# Side-chain changes in a minibinder against an AP2/ERF domain-containing protein

The starting design is an 84-residue minibinder modelled against an AP2/ERF domain-containing protein, resting on it mainly through two strands and two helices. All structures and binding outcomes described here come from computation, and none from experiment.

Target sequence: MVNDAYAPELLRSLFLYDPVTGRLHHIANRRRVKAGSYADSTRRADGYRQVALRLDGKQYQLKAHRVAWILAHGAIPDGLQVDHINGIRDDNRLCNLRLVTQRENDQNRRKARGYSWNKGCSKWEAYIRVNGVRHHLGLFTTEAAARDAYLKAKARYHPSTPADLLQAA

Starting binder sequence: MKDIEIVKELVEVIRKNFKDILSIEYEEKEEYVRIFIKIEKNKDSEPAVIAITFEKLREAKENGEFKEYVKVLHNNFGFELIEQ

Co-folded model of the target and the binder:
Amino acid sequence: MVNDAYAPELLRSLFLYDPVTGRLHHIANRRRVKAGSYADSTRRADGYRQVALRLDGKQYQLKAHRVAWILAHGAIPDGLQVDHINGIRDDNRLCNLRLVTQRENDQNRRKARGYSWNKGCSKWEAYIRVNGVRHHLGLFTTEAAARDAYLKAKARYHPSTPADLLQAA
Amino acid sequence: MKDIEIVKELVEVIRKNFKDILSIEYEEKEEYVRIFIKIEKNKDSEPAVIAITFEKLREAKENGEFKEYVKVLHNNFGFELIEQ
Repeated sequence: MVNDAYAPELLRSLFLYDPVTGRLHHIANRRRVKAGSYADSTRRADGYRQVALRLDGKQYQLKAHRVAWILAHGAIPDGLQVDHINGIRDDNRLCNLRLVTQRENDQNRRKARGYSWNKGCSKWEAYIRVNGVRHHLGLFTTEAAARDAYLKAKARYHPSTPADLLQAA
Repeated sequence: MKDIEIVKELVEVIRKNFKDILSIEYEEKEEYVRIFIKIEKNKDSEPAVIAITFEKLREAKENGEFKEYVKVLHNNFGFELIEQ
């Protein structure tokens, strides 16, 4: 049912995606909707943008970054997720989207996903995940400063953290 | 300036920047355009598609942002630049 709402031909009939701005627009004039107006203005509580559509009399709320990917590249292969490279969930510019497997997503978290560019603040954000809990380390003007904060936090938590904290999943 | 002329300008910017372009076609509607770009590398698969409203197209021309569409085609669709 929800997979039918992500069908590429349906999405192409309803939405335009501007890969430079990352925004989705309505394709056609309809009651209360003007062609070219934004379709993705609503943000979810978790930060993702969403779009709505009707299919077979039922309303669907779709994640905008998945719709954006499909409009740019076609259907999302089974087993893959659309991921935000900089971690900013409403930044749906195509340069900020990638496909990842669950394995790749897990590996990226292990390999030092502890700092990234925060477009909204125009600063580098540093964070560290300890036992599934994300700790914010700060915003920095340079990538090097954010990386340094992450490495210092990693050294503090990893070698000196009690084993039960590191083993709690 | 008519919106179709701005579309033609963007198409020429794309054509000038990339090698191995087989075709650039566009589907014009009242409020938007879709631009379909085939290169040698994607000739047997779906073309790259740029979809843009005329309002955003006019903004891109005024703000000098046509180069941003060139960047997307290069970085995200793998189009090869002519320059060397």

The binder's second and third strands place Y32 and A51 against target L16, and T53 against target H25 and G36, while binder R34 hydrogen-bonds to the backbone of target R12. The third helix covers the target's D18–V20 stretch with E68, Y69 and V72, and reaches target L94 with N76 and F77. Each trial mutates the binder and is compared with the baseline, the best design so far.

## 1. E46L+N76S

E46 lies in a loop without steady target contact, and N76, in the third helix, rests against target L94. The pair is predicted to weaken binding, and the baseline stands. The model finds no reliable bound arrangement. Serine may cover L94 less well, or the loop may suit a charged residue better than leucine, but the effects cannot be separated.

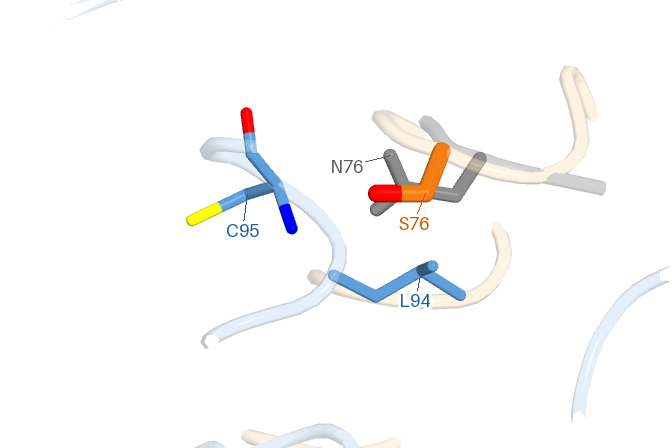
N76S beside target L94 and C95, with the old side chain in gray, the new one in orange and target residues in blue. Only one of the repeated predictions is pictured each time, with dashes for its possible hydrogen bonds; only those that persist from model to model count as bonds in the text.

## 2. A48S

A48, in the third strand, makes no lasting contact with the target. Serine here is computed to be favorable and enters the baseline. S48 also stays clear of the target, but binder Y32 gains a hydrogen bond to the backbone of target I27, and binder K56 trades its bond to target Y38 for contact with T21. Any benefit is probably indirect.

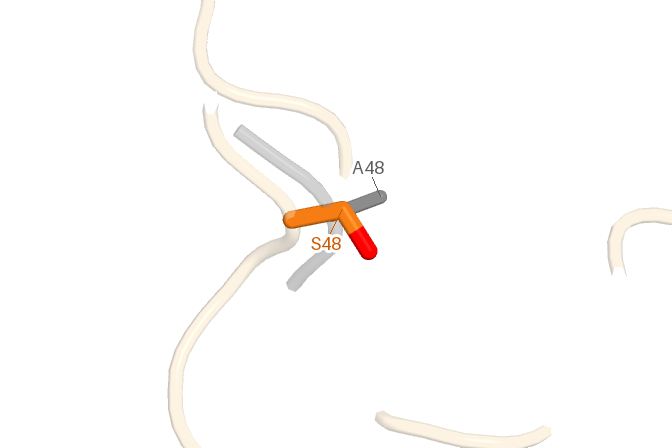
A48S, with no target residue near enough to be drawn.

## 3. K41V+V72I

K41 is a loop residue with no regular partner on the target, while V72, in the third helix, sits against target P19. Predicted binding is much weaker, so both mutations are dropped. No dependable pose emerges. Isoleucine's extra carbon may disturb a close fit against the proline ring, although K41V could equally be responsible.

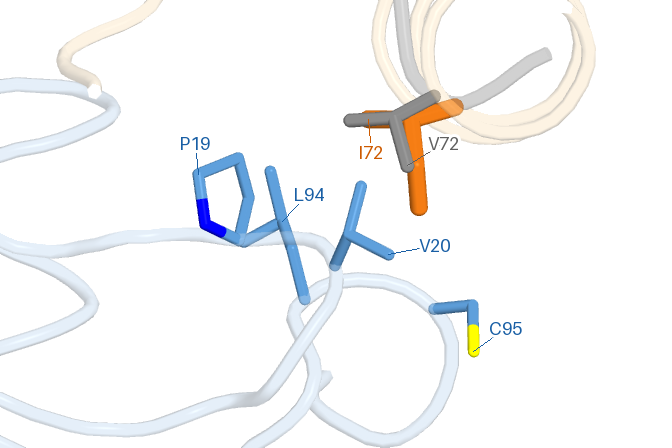
V72I near target P19, V20, L94 and C95.

## 4. Y32H+K56H

Y32 lies against target L16 and I27 and bonds to the I27 backbone; K56, in the second helix, touches target T21. The double mutant is predicted to bind better and becomes the baseline. H32 keeps the packing against both aliphatic residues without the backbone bond. H56 retains T21 and adds a hydrogen bond to target D18. Pairing an imidazole with this carboxylate plausibly helps, but neither histidine is tested alone.

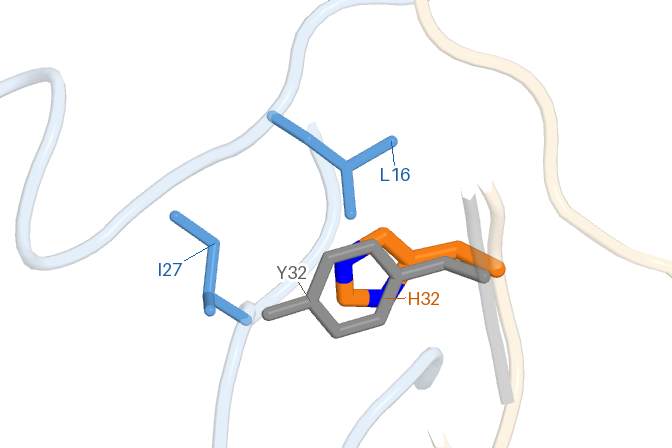
Y32H beside target L16 and I27.

## 5. A51L+H56I

A51, in the third strand, touches target L16, and H56 contacts target D18 and T21. By the model, this variant is far less likely to bind, and it is set aside. Its placement on the target is uncertain. Isoleucine cannot hydrogen-bond to D18 through its side chain, and leucine may be too bulky so near the target's strand; either could account for the loss.

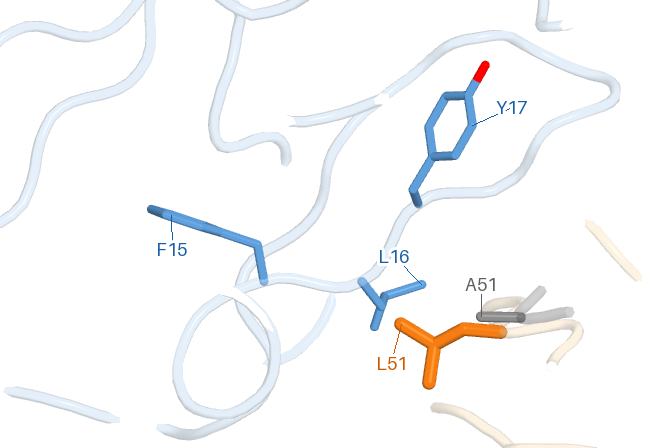
A51L near target F15, L16 and Y17, with the variant laid onto the earlier design's pose.

## 6. V72A

This mutation shortens the valine that meets target P19. It is computed to be strongly unfavorable, and valine stays. No convincing complex is obtained. Because the mutation is made alone, the loss belongs to position 72. Together with trial 3, it suggests that the space beside P19 suits a side chain of valine's particular size and shape.

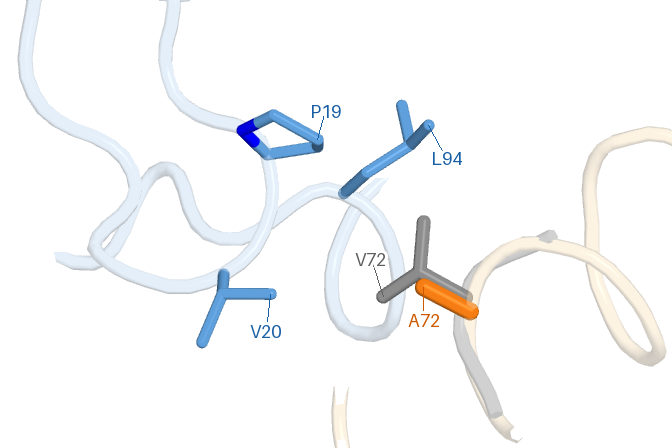
V72A near target P19, V20 and L94, with the variant superimposed on the earlier pose.

## 7. N76A

Alanine replaces the asparagine lying against target L94. The variant is predicted to bind far worse and is discarded. The model cannot place it with confidence. In this baseline, the contact between asparagine and L94 may be needed to steady the third helix on the target.

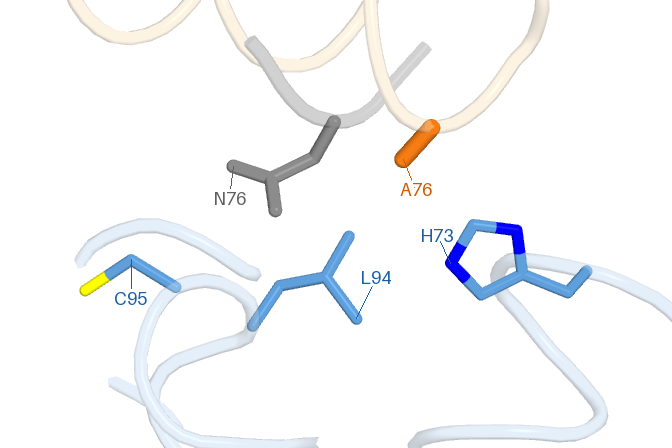
N76A beside target H73, L94 and C95.

## 8. A51L+N76Y

Both A51, against target L16, and N76, against target L94, receive larger side chains. The combination is predicted to weaken binding sharply, leaving the baseline unchanged. Again there is no trustworthy pose. A51L is shared with trial 5, which hints at crowding against the target's strand, though the tyrosine could also be too large for its site.

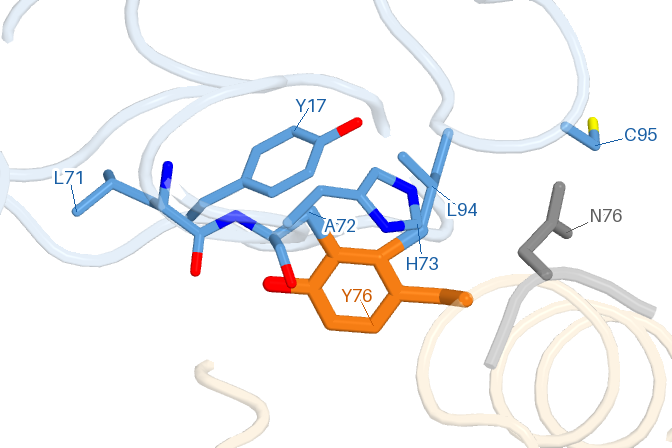
N76Y among target Y17, L71, A72, H73, L94 and C95.

## 9. E68V+V72L

E68 and V72, a turn apart on the third helix, touch target V20 and P19 respectively. Predicted binding is far weaker, and neither mutation is retained. The binder has no well-defined position on the target. Leucine branches differently from valine and may fit P19 poorly, while E68V removes a charge and introduces a residue less suited to helices. Their contributions remain unresolved.

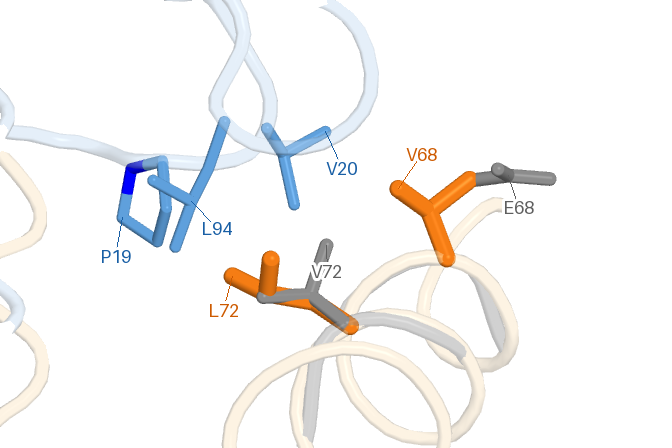
E68V+V72L near target P19, V20 and L94, with the variant laid onto the earlier pose.

## 10. E68F

Phenylalanine replaces the glutamate that rests on target V20. The model finds this design much less likely to bind, so E68 remains. No reliable pose is available to explain why. Although V20 is hydrophobic, neither nonpolar replacement has appeared in an improved design, suggesting that this position prefers a polar or charged group.

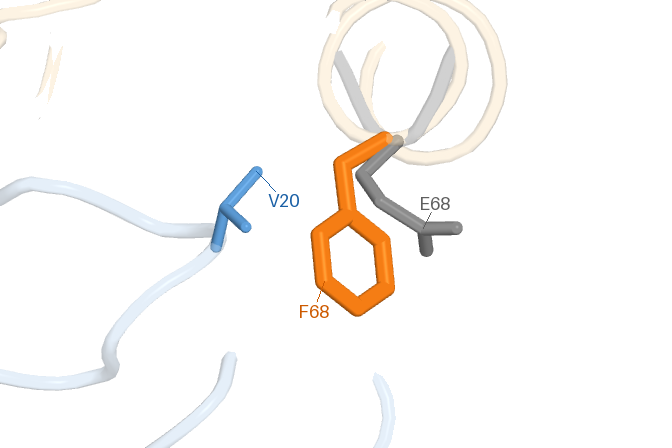
E68F beside target V20, with the variant superimposed on the earlier pose.

## 11. A51G+N75D

A51 contacts target L16, whereas N75, in the third helix, has no steady target contact. Together the mutations are predicted to strengthen binding greatly, and both are carried forward. G51 forms a backbone-to-backbone hydrogen bond with target Y17, and binder V72 now also reaches target L94. D75 stays out of contact. Removing the methyl group may let the two strands approach closely enough to pair, consistent with the poor results of both A51L variants. An indirect contribution from D75 cannot be excluded.

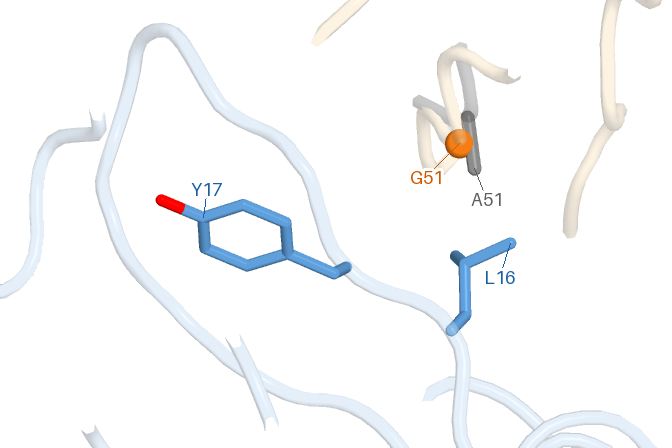
A51G beside target L16 and Y17.

## 12. E12D+N76A

Binder E12, in the first helix, does not steadily touch the target, and N76 still meets target L94. Predicted binding is about the same, and the baseline is kept. D12 makes no contact, while A76 maintains the one with L94. Binder R34 shifts from target L16 toward R12 and the F15 backbone, binder E46 forms a salt bridge with target R12, and V72 loses L94. These exchanges may roughly cancel.

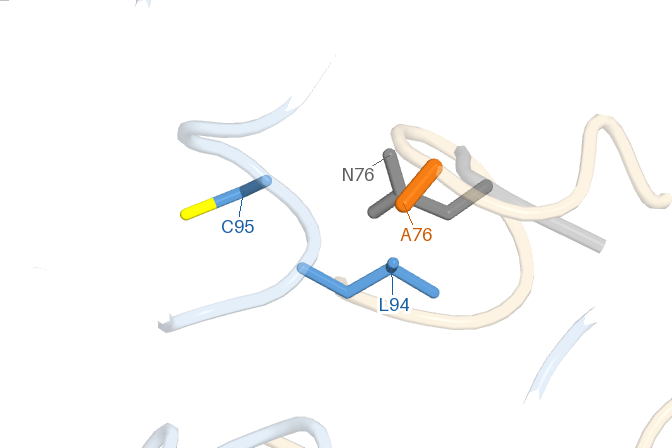
N76A from the E12D+N76A variant, beside target L94 and C95.

## 13. N76A

The asparagine against target L94 is replaced alone, now with G51 and D75 present. The mutation is computed to be roughly neutral and is not adopted. A76 touches L94, binder R34 gains contacts with target R12 and F15, and binder V49 makes a backbone hydrogen bond with target A72. Binder E31 loses target A35, and V72 loses L94. The contrast with trial 7 shows that A51G+N75D makes this substitution tolerable, perhaps because strand pairing now secures the pose.

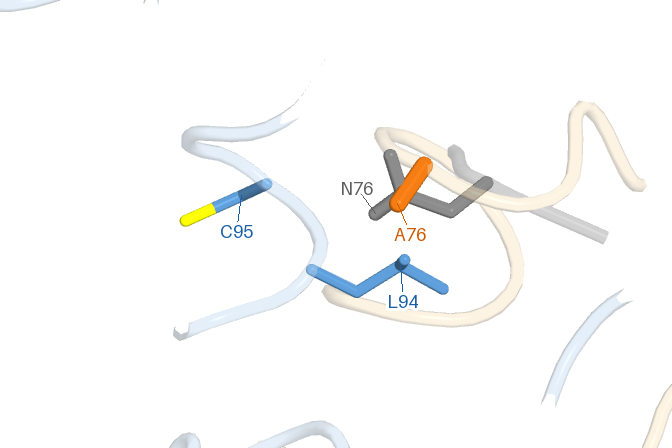
N76A alone, beside target L94 and C95.

## 14. K2S+N76A

K2 lies in a loop without lasting target contact, and N76 borders target L94. The variant is predicted to bind about as well as the baseline, which stands. S2 makes no contact, and A76 keeps L94 while V72 loses it. Binder R34 bonds to the target F15 backbone, E46 pairs with target R12, and F77 reaches target P19. The interface again appears to accommodate alanine through small adjustments.

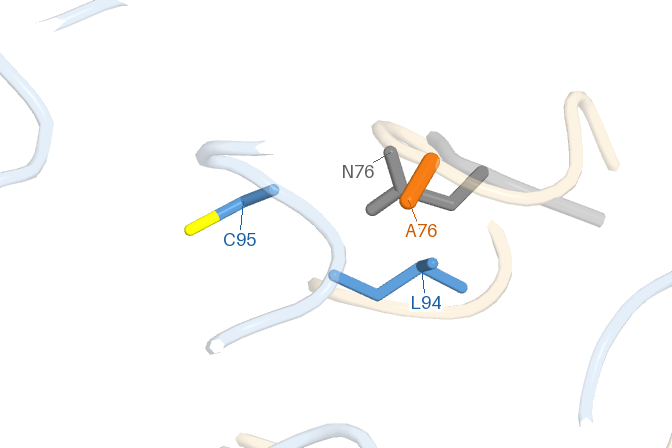
N76A from the K2S+N76A variant, beside target L94 and C95.

## 15. E68D

The acidic side chain against target V20 is shortened by one carbon. Predicted binding is essentially unchanged, and glutamate is retained. D68 still touches V20. Charge may therefore matter more than length, although the nonpolar replacements were tested on an earlier, apparently less tolerant baseline.

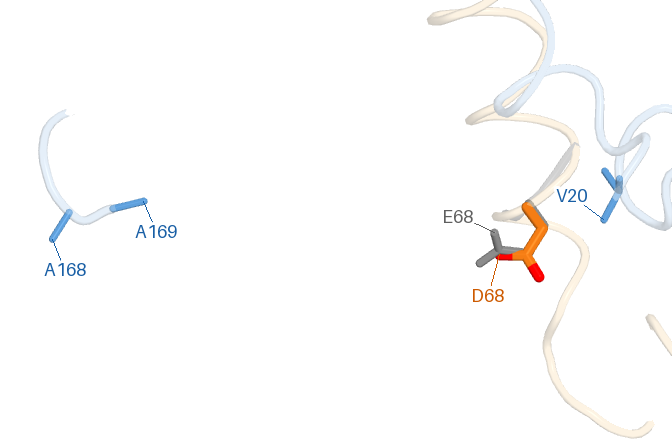
E68D with target V20, A168 and A169.

## The final design and what the target favors

The best design comes from trial 11 and carries Y32H+A48S+A51G+K56H+N75D. It is predicted to bind far better than the start, with a confidently modelled interface.

Final binder sequence: MKDIEIVKELVEVIRKNFKDILSIEYEEKEEHVRIFIKIEKNKDSEPSVIGITFEHLREAKENGEFKEYVKVLHDNFGFELIEQ

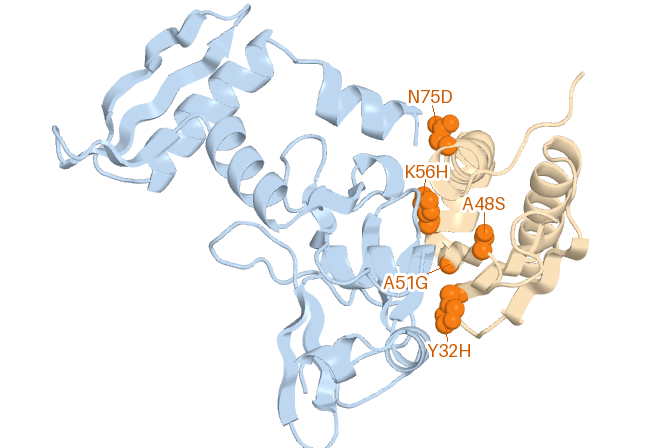
The final complex, with the target in pale blue, the binder in pale orange and side chains that differ from the start as orange spheres.

The predictions favor a close backbone approach to target Y17, with glycine at binder position 51, and a hydrogen-bonding side chain such as histidine at 56 for target D18. A ring at 32, histidine in the best design, covers target L16 and I27. Each of these was introduced alongside another mutation, so its individual benefit is inferred.

On the third helix, the model favors valine at 72 against target P19 and an acidic residue at 68 beside V20. Asparagine suits 76 against target L94, with alanine tolerated only once G51 and D75 are present. Binder Y69, bonded to target D18, and F77, against target A72, H73 and L94, also carry the interface but are never varied.

The predictions argue against shrinking V72 or placing phenylalanine at 68 and, less directly, against bulk at 51, 72 or 76 and a nonpolar residue at 56. Close fit and well-placed hydrogen bonds appear to serve this surface better than added hydrophobic bulk.